Mutating a minibinder against a fungal phosphopantetheinyl transferase

The target, a 4'-phosphopantetheinyl transferase domain-containing protein from Chaetomiaceae: MPPPLPFPYPLRIGTDICRVARIAHILRSKQASRFIRRVLAPEELARAKPAIHQVLEAAAQARRGDAHGIRDSGVLRRGQAEESGDGQVGPTKEAAFKAHPHLRLGFHDIVILSSSDAESVTGEKALTGLGSAAPVALIRAGNGEGARDQMAKVSISHDGEYATAVCLGFEADA

The starting 73-residue binder: NDEDLEGFSPEDRREYRRGQRKMKREIRKAKKENKRNGDTPESREKAQDTIAYAAAQFFLLYLRLLFGRRRRQ

A model of the two together, with the target as the first chain:
Amino acid sequence: MPPPLPFPYPLRIGTDICRVARIAHILRSKQASRFIRRVLAPEELARAKPAIHQVLEAAAQARRGDAHGIRDSGVLRRGQAEESGDGQVGPTKEAAFKAHPHLRLGFHDIVILSSSDAESVTGEKALTGLGSAAPVALIRAGNGEGARDQMAKVSISHDGEYATAVCLGFEADA
Amino acid sequence: NDEDLEGFSPEDRREYRRGQRKMKREIRKAKKENKRNGDTPESREKAQDTIAYAAAQFFLLYLRLLFGRRRRQ
Repeated sequence: MPPPLPFPYPLRIGTDICRVARIAHILRSKQASRFIRRVLAPEELARAKPAIHQVLEAAAQARRGDAHGIRDSGVLRRGQAEESGDGQVGPTKEAAFKAHPHLRLGFHDIVILSSSDAESVTGEKALTGLGSAAPVALIRAGNGEGARDQMAKVSISHDGEYATAVCLGFEADA
Repeated sequence: NDEDLEGFSPEDRREYRRGQRKMKREIRKAKKENKRNGDTPESREKAQDTIAYAAAQFFLLYLRLLFGRRRRQ
């Protein structure tokens, strides 16, 4: 029996899923602002300030009940954080990490762009169907000699109790 | 200042505002239910969970709109 033909493209797929309740738990914690800064690059944060402020204000309202005379909440106690510094990213960036296992990416090496921003960066026009463009991610190569930034295609979906993301990345030198 | 809506289509702006109103409504409802139930530790915990869940839902909606500008309904 002959072996199957190899997949003819140097592409990788990463995916991730998370529960909305997990994100809600993080937003109830003192780690909420740190989580958002890990999810959104500085460029994304600059555009998102008013929406992020509304989210943090709602999260603060959720936390204020813990402060009204209730002591020793596990979330408020020092040294008892349930989230580690290595685990709290949105599903889009997690999918991008999985699609680029050969790169040492930090959270801010991945920037999610609209199609118009992507055209500005690449100089290539997106071929859209009828009025829709998939978001893309810019994967920064860092300071390595000869390294070039890469584009990746991303998709996020959110329905009910779950959010999921998919990233289609390019594996250079495959 | 609503600069986070700059560059959104009219459809996306409408969905954002709808989600924003839904979040605020869920928060108000959770607070009223907590008061009606006597503001016990159990009732307060339930309200806090509902408020945080509403915030998470709006955050995810915003991310979807931000990352998928120009998407069709």

The site is mostly helical, taking in the target's Val20 to Arg28, Phe35 to Val39 and Glu44 to Ala62, with strand residues such as Ile112, Ile156 and His158 alongside. The binder lays its second helix across this surface, and its first helix touches Ala51, Gln54 and Gln61. Nothing here is measured in the lab: the structures are predicted, and each effect is judged from the modelled interface. Mutations are always in the binder, and each design is compared with the baseline, the best design so far.

1. Glu3Val with Leu63Val is predicted to be harmless, and the baseline stays. Position 3, in the binder's opening loop, gives up only a glancing contact with the target's Arg47. On the second helix, valine still reaches the target's Val39 as leucine did, so a slightly shorter hydrophobic side chain seems tolerable here.

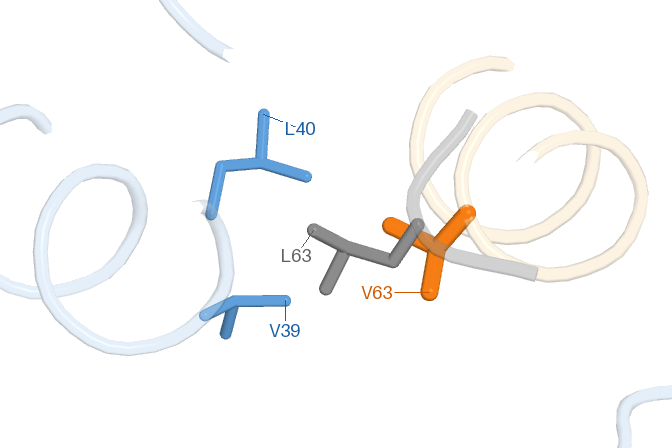
Leu63Val beside target Val39 and Leu40, with the old side chain gray, the new one orange and target residues blue. Throughout, dashed lines are the polar contacts of just the one model drawn; only those that persist from model to model count as bonds in the text.

2. Met23Phe, Phe58Ile and Tyr62Asn together are predicted to be very harmful. The original side chains rest on the target's Gln54, Val55 and Ala48/Ala51, respectively. Removing two aromatic rings plausibly strips away hydrophobic cover, but the model cannot place this binder reliably, so the new contacts are unknown.

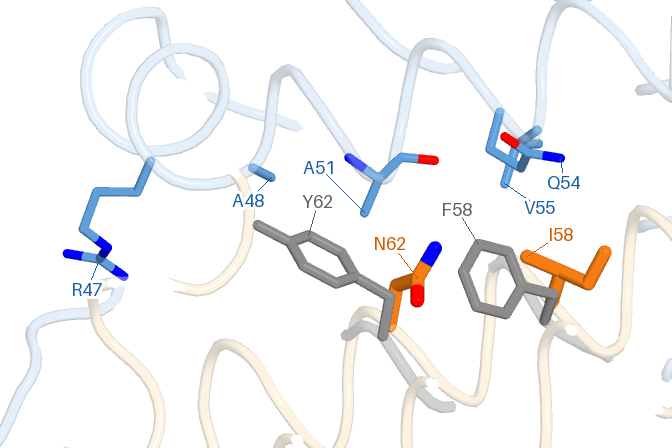
Tyr62Asn and Phe58Ile near target Ala48, Ala51 and Val55.

3. Gln48Lys with Phe67Trp is predicted to be helpful and becomes the baseline. Tryptophan keeps phenylalanine's contacts with the target's Leu40, Ile112, Pro135 and Ile156, adds Val39 and Thr92, and hydrogen-bonds to Glu44. Lys48 still lies against the target's Arg28 and Ala62, but trades a hydrogen bond to Arg28 for a like-charge approach. The larger ring, with its NH donor, is the likelier source of the gain, though it is not tested alone.

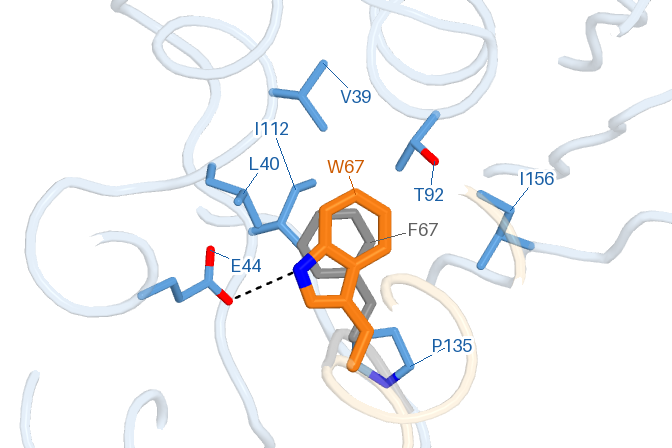
Phe67Trp among target Val39, Leu40, Glu44, Thr92, Ile112, Pro135 and Ile156.

4. The combination of Lys31Arg, Ala56Leu and Leu66Pro is predicted to be severely harmful, and no dependable complex emerges. In the baseline, Lys31 hydrogen-bonds to the target's Gln61, Ala56 sits against its Ile23 and Ala24, and Leu66 touches its Glu44. Leucine may not fit where alanine does, and proline, lacking a backbone NH, may disrupt the helix.

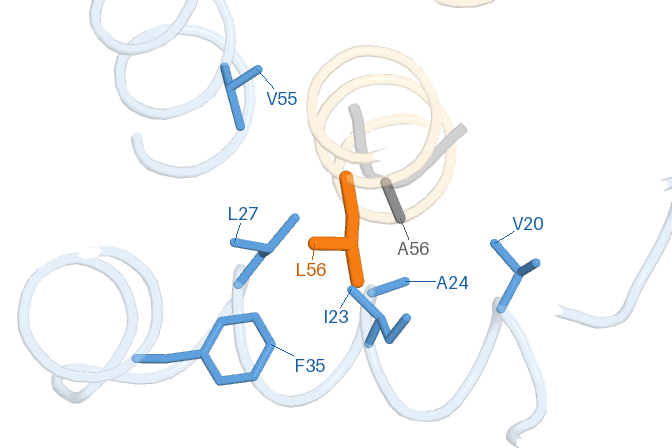
Ala56Leu laid onto the earlier pose, near target Ile23, Ala24 and Leu27.

5. Asp49Tyr with Tyr62Phe is predicted to be harmless, without displacing the baseline. Position 49 exchanges a salt bridge to the target's Arg28 for contact with Ala21, while Phe62 covers the target's Ala48 and Ala51 just as tyrosine did. Neither the salt bridge nor the hydroxyl appears essential.

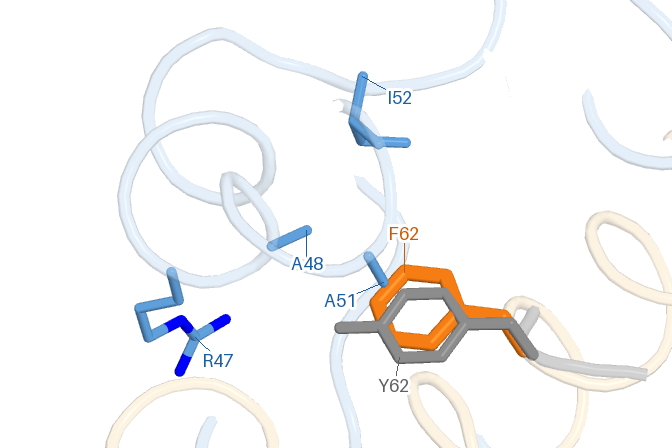
Tyr62Phe beside target Ala48, Ala51 and Ile52.

6. Asp49Tyr and Tyr62Phe, now joined by Leu66Trp, are predicted to be helpful, and all three enter the baseline. Comparison with design 5 credits the tryptophan, at least in this background. Leucine only leans on the target's Glu44, whereas the indole hydrogen-bonds to it and spreads over Arg47 and Ala48. Phe62 also reaches the target's Ile52, while Tyr49 merely grazes Ala21 and Arg28.

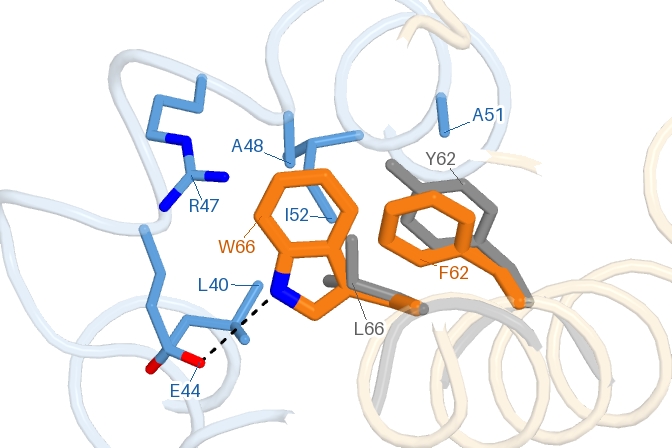
Leu66Trp and Tyr62Phe with target Glu44, Arg47, Ala48, Ala51 and Ile52.

7. Lys48Tyr, Leu63Glu and Arg69Ile are predicted to be strongly harmful as a set. Tyr48 leaves the target's Arg28 for Ile70, and Ile69, just past the helix, finds the target's Pro135 and Ile156 but forfeits a salt bridge to Asp117. Glu63 hardly engages the target, where leucine lay against Val39 and Leu40. A carboxylate on that hydrophobic patch is a likely cost.

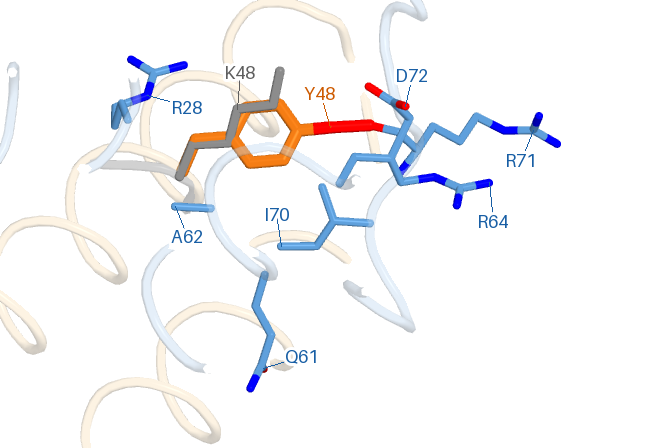
Lys48Tyr near target Arg28, Ala62 and Ile70.

8. Met23His with Leu63Ala is predicted to be very harmful. Histidine, like methionine, only brushes the target's Gln54 and Ala58. Ala63, however, loses the target's Val39 and Leu40, and the binder's Trp66 slips off Ala48. Given the earlier tolerance of valine, position 63 seems to need enough hydrophobic bulk to reach Val39.

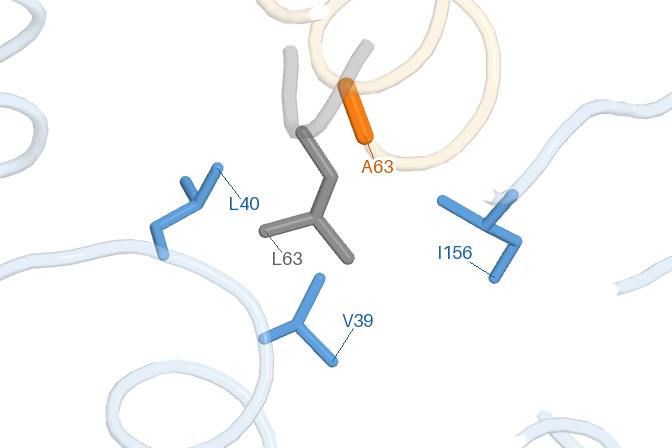
Leu63Ala near target Val39, Leu40 and Ile156.

9. Tyr49Phe with Phe62Tyr is predicted to be harmful. Phe49 settles onto the target's Ala21 and Ala24, while Tyr62 keeps the target's Ala48 and Ala51 but loses Ile52. The hydroxyl may be less welcome with Trp66 nearby, but the two rings looked interchangeable in design 5, and these small shifts do not settle the cause.

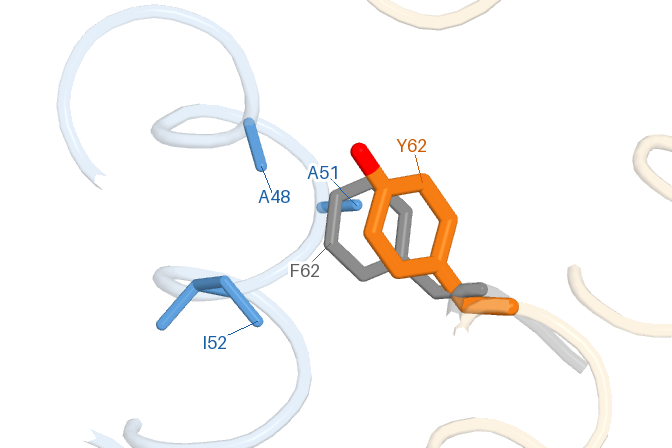
Phe62Tyr beside target Ala48, Ala51 and Ile52.

10. Pairing Tyr53Ile with Trp67Phe is predicted to be harmful. Ile53 preserves tyrosine's contacts with the target's Val20, Ala21 and Ala24. Phe67 picks up the target's Leu113 and Ser114 but gives up Val39, Thr92, Ile156 and the Glu44 hydrogen bond, making it the more obvious suspect.

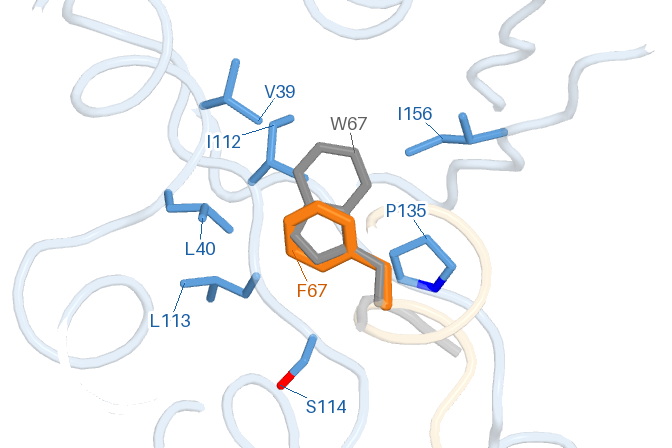
Trp67Phe among target Leu40, Ile112, Leu113, Ser114 and Pro135.

11. Ala56Glu, Phe59Ala and Arg70Tyr are predicted to be severely harmful together, leaving the binder without a credible placement. Arg70 has no stable partner to lose, but Phe59 spans the target's Phe35, Ile36, Val39, Ile52 and Val55. Alanine probably leaves that pocket empty, while Glu56 would push a charge against the target's Ile23 and Ala24.

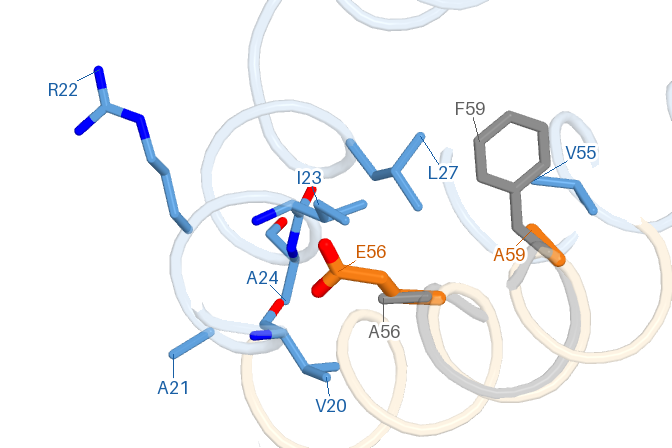
Phe59Ala and Ala56Glu laid onto the earlier pose, near target Ile23, Ala24, Leu27 and Val55.

12. Ile51Val with Trp67Ile is predicted to be strongly harmful. Val51 retains contact with the target's Ala62. Ile67 still meets the target's Thr92, Ile112, Pro135 and Ile156, but misses Val39, Leu40 and Glu44, and the binder's Leu63 also loses Leu40. Hydrophobicity alone seems insufficient at 67 without the reach of a large ring.

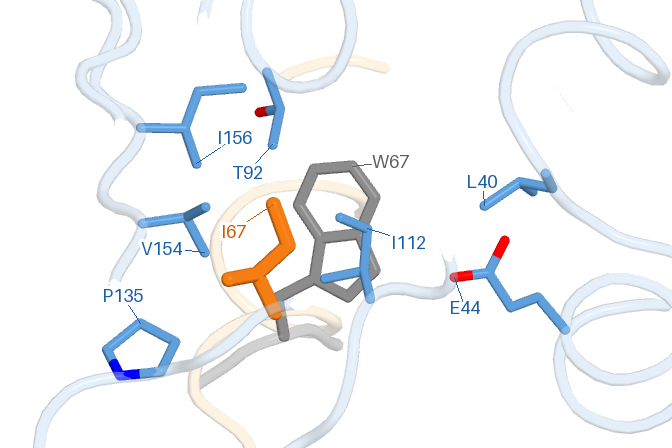
Trp67Ile among target Leu40, Glu44, Thr92, Ile112, Pro135 and Ile156.

13. Gln20Phe, Ala52Val and Arg71Asn are predicted to be harmful in combination. Phe20, on the first helix, still touches the target's Gln54 but cannot hydrogen-bond to it, and the binder's Tyr16 loses its bond there too. Val52 adds the target's Ala59 to Ala24 and Arg28, and Asn71 swaps proximity to the target's Lys125 for contact with Ser116. The lost hydrogen bonds may outweigh these additions.

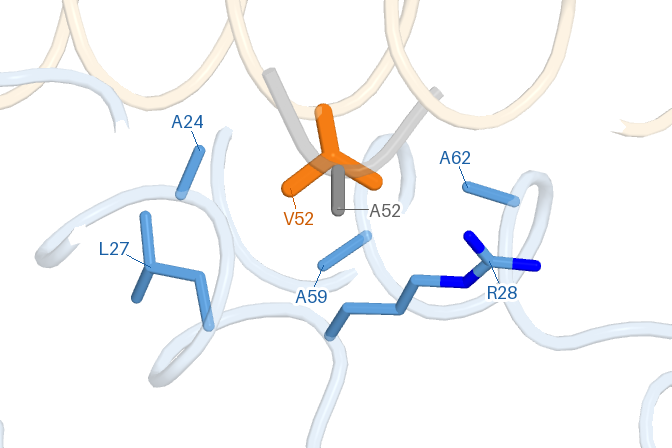
Ala52Val near target Ala24, Arg28 and Ala59.

14. Tyr16Asn with Leu60Glu is predicted to be very harmful, and the binder's position becomes uncertain. Tyr16 normally covers the target's Ala51 and hydrogen-bonds to Gln54, while Leu60 nestles among the target's Val20, Ile23, His158 and Ala163. Burying glutamate in that largely nonpolar spot would be costly, and asparagine lacks tyrosine's reach.

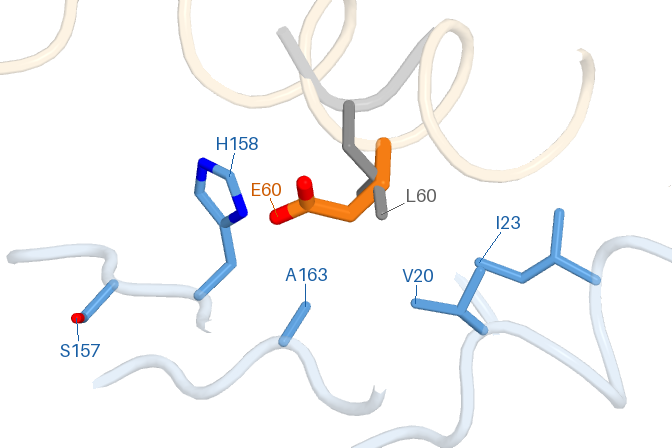
Leu60Glu among target Val20, Ile23, His158 and Ala163.

15. Met23Val with Trp67Lys is predicted to be strongly harmful. Position 23 remains marginal, skimming the target's Gln54. Lys67 makes only faint contact with the target's Val39, Ala134, Pro135 and Ile156, and forms no salt bridge to Glu44. A flexible, charged chain appears a poor substitute for indole in this pocket.

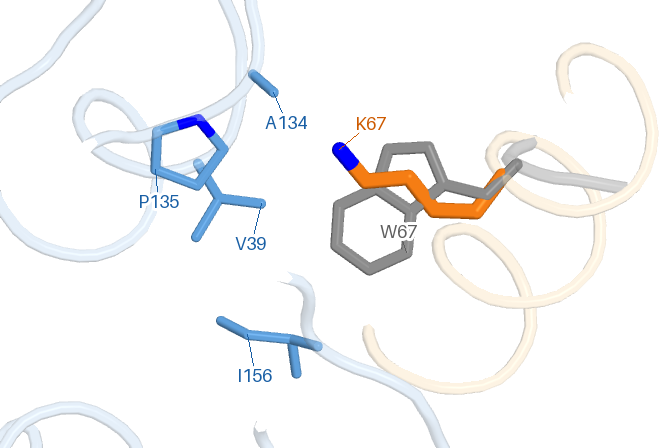
Trp67Lys, with the old binder laid onto the new pose, near target Val39, Ala134, Pro135 and Ile156.

16. Tyr53Thr with Trp67Phe is predicted to be harmful. Threonine scarcely reaches the target's Val20 and Ala24, and Phe67 holds only the target's Leu40, Ile112 and Pro135. The resemblance to design 10 points toward the shared loss of tryptophan, although both designs also remove Tyr53.

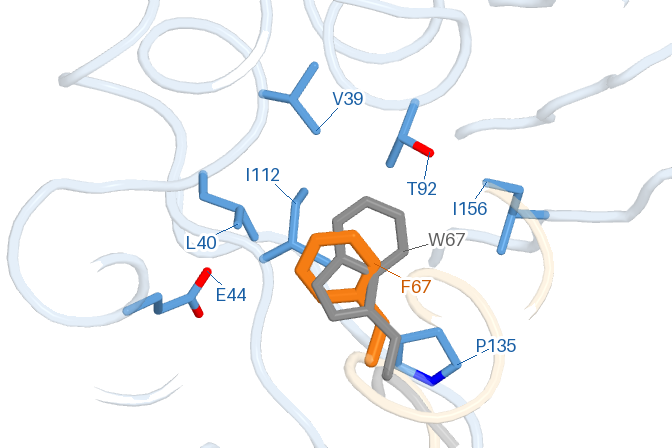
Trp67Phe with target Leu40, Glu44, Ile112 and Pro135.

17. Ile51Phe with Ala52Ile is predicted to be harmful. Both gain contacts: Phe51 with the target's Gln61, and Ile52 with its Leu27 and Ala59. Yet the binder's Tyr53 loses Ala24 and its Phe59 loses Val39. The latter also happens with Val52 in design 13, suggesting that extra bulk here may shift the helix from its seat.

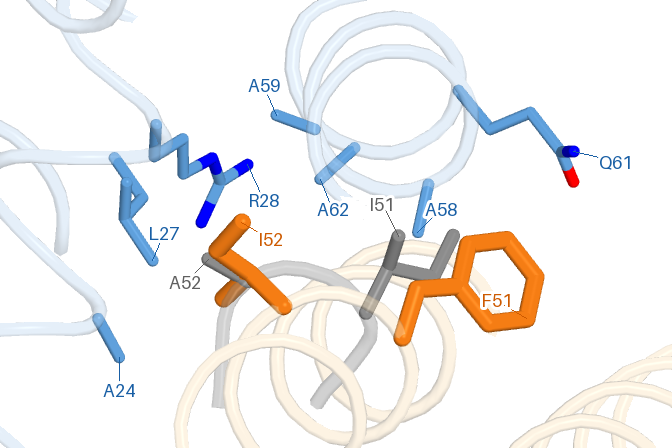
Ala52Ile and Ile51Phe near target Ala24, Leu27, Ala59, Gln61 and Ala62.

The best overall is design 6, which carries Gln48Lys, Asp49Tyr, Tyr62Phe, Leu66Trp and Phe67Trp. Its interface is confidently modelled and is predicted to be far better than the starting one.

Its sequence: NDEDLEGFSPEDRREYRRGQRKMKREIRKAKKENKRNGDTPESREKAKYTIAYAAAQFFLLFLRLWWGRRRRQ

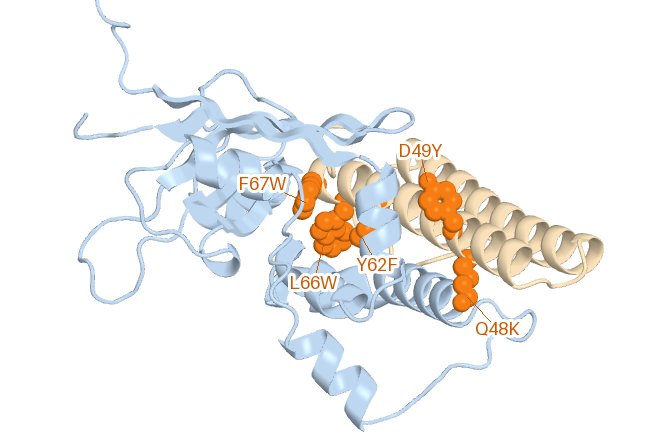
The final complex, with the target pale blue, the binder pale orange and side chains that differ from the start as orange spheres.

The predictions favor a binder whose second helix presents a long hydrophobic face and ends in two tryptophans. Both hydrogen-bond to the target's Glu44, with Trp66 covering Arg47 and Ala48, and Trp67 filling the pocket between Leu40, Ile112, Pro135 and Ile156. Behind them, the favored binder has aromatic rings at 58, 59 and 62, leucine at 60, and a branched hydrophobic residue at 63. Alanines at 52 and 56 suit the close approach to the target's Ala24. The binder's Tyr16 and Gln20 supply hydrogen bonds to the target's Gln54, and Gln57 to His158 and the Gly160 backbone.

The predictions argue against charge at binder positions 56, 60, 63 and 67, alanine at 59 or 63, anything smaller than tryptophan at 67, added bulk at 52 or 56, and proline in the helix. These warnings come from combined mutations, so they are firmest where several designs agree, as at 63 and 67.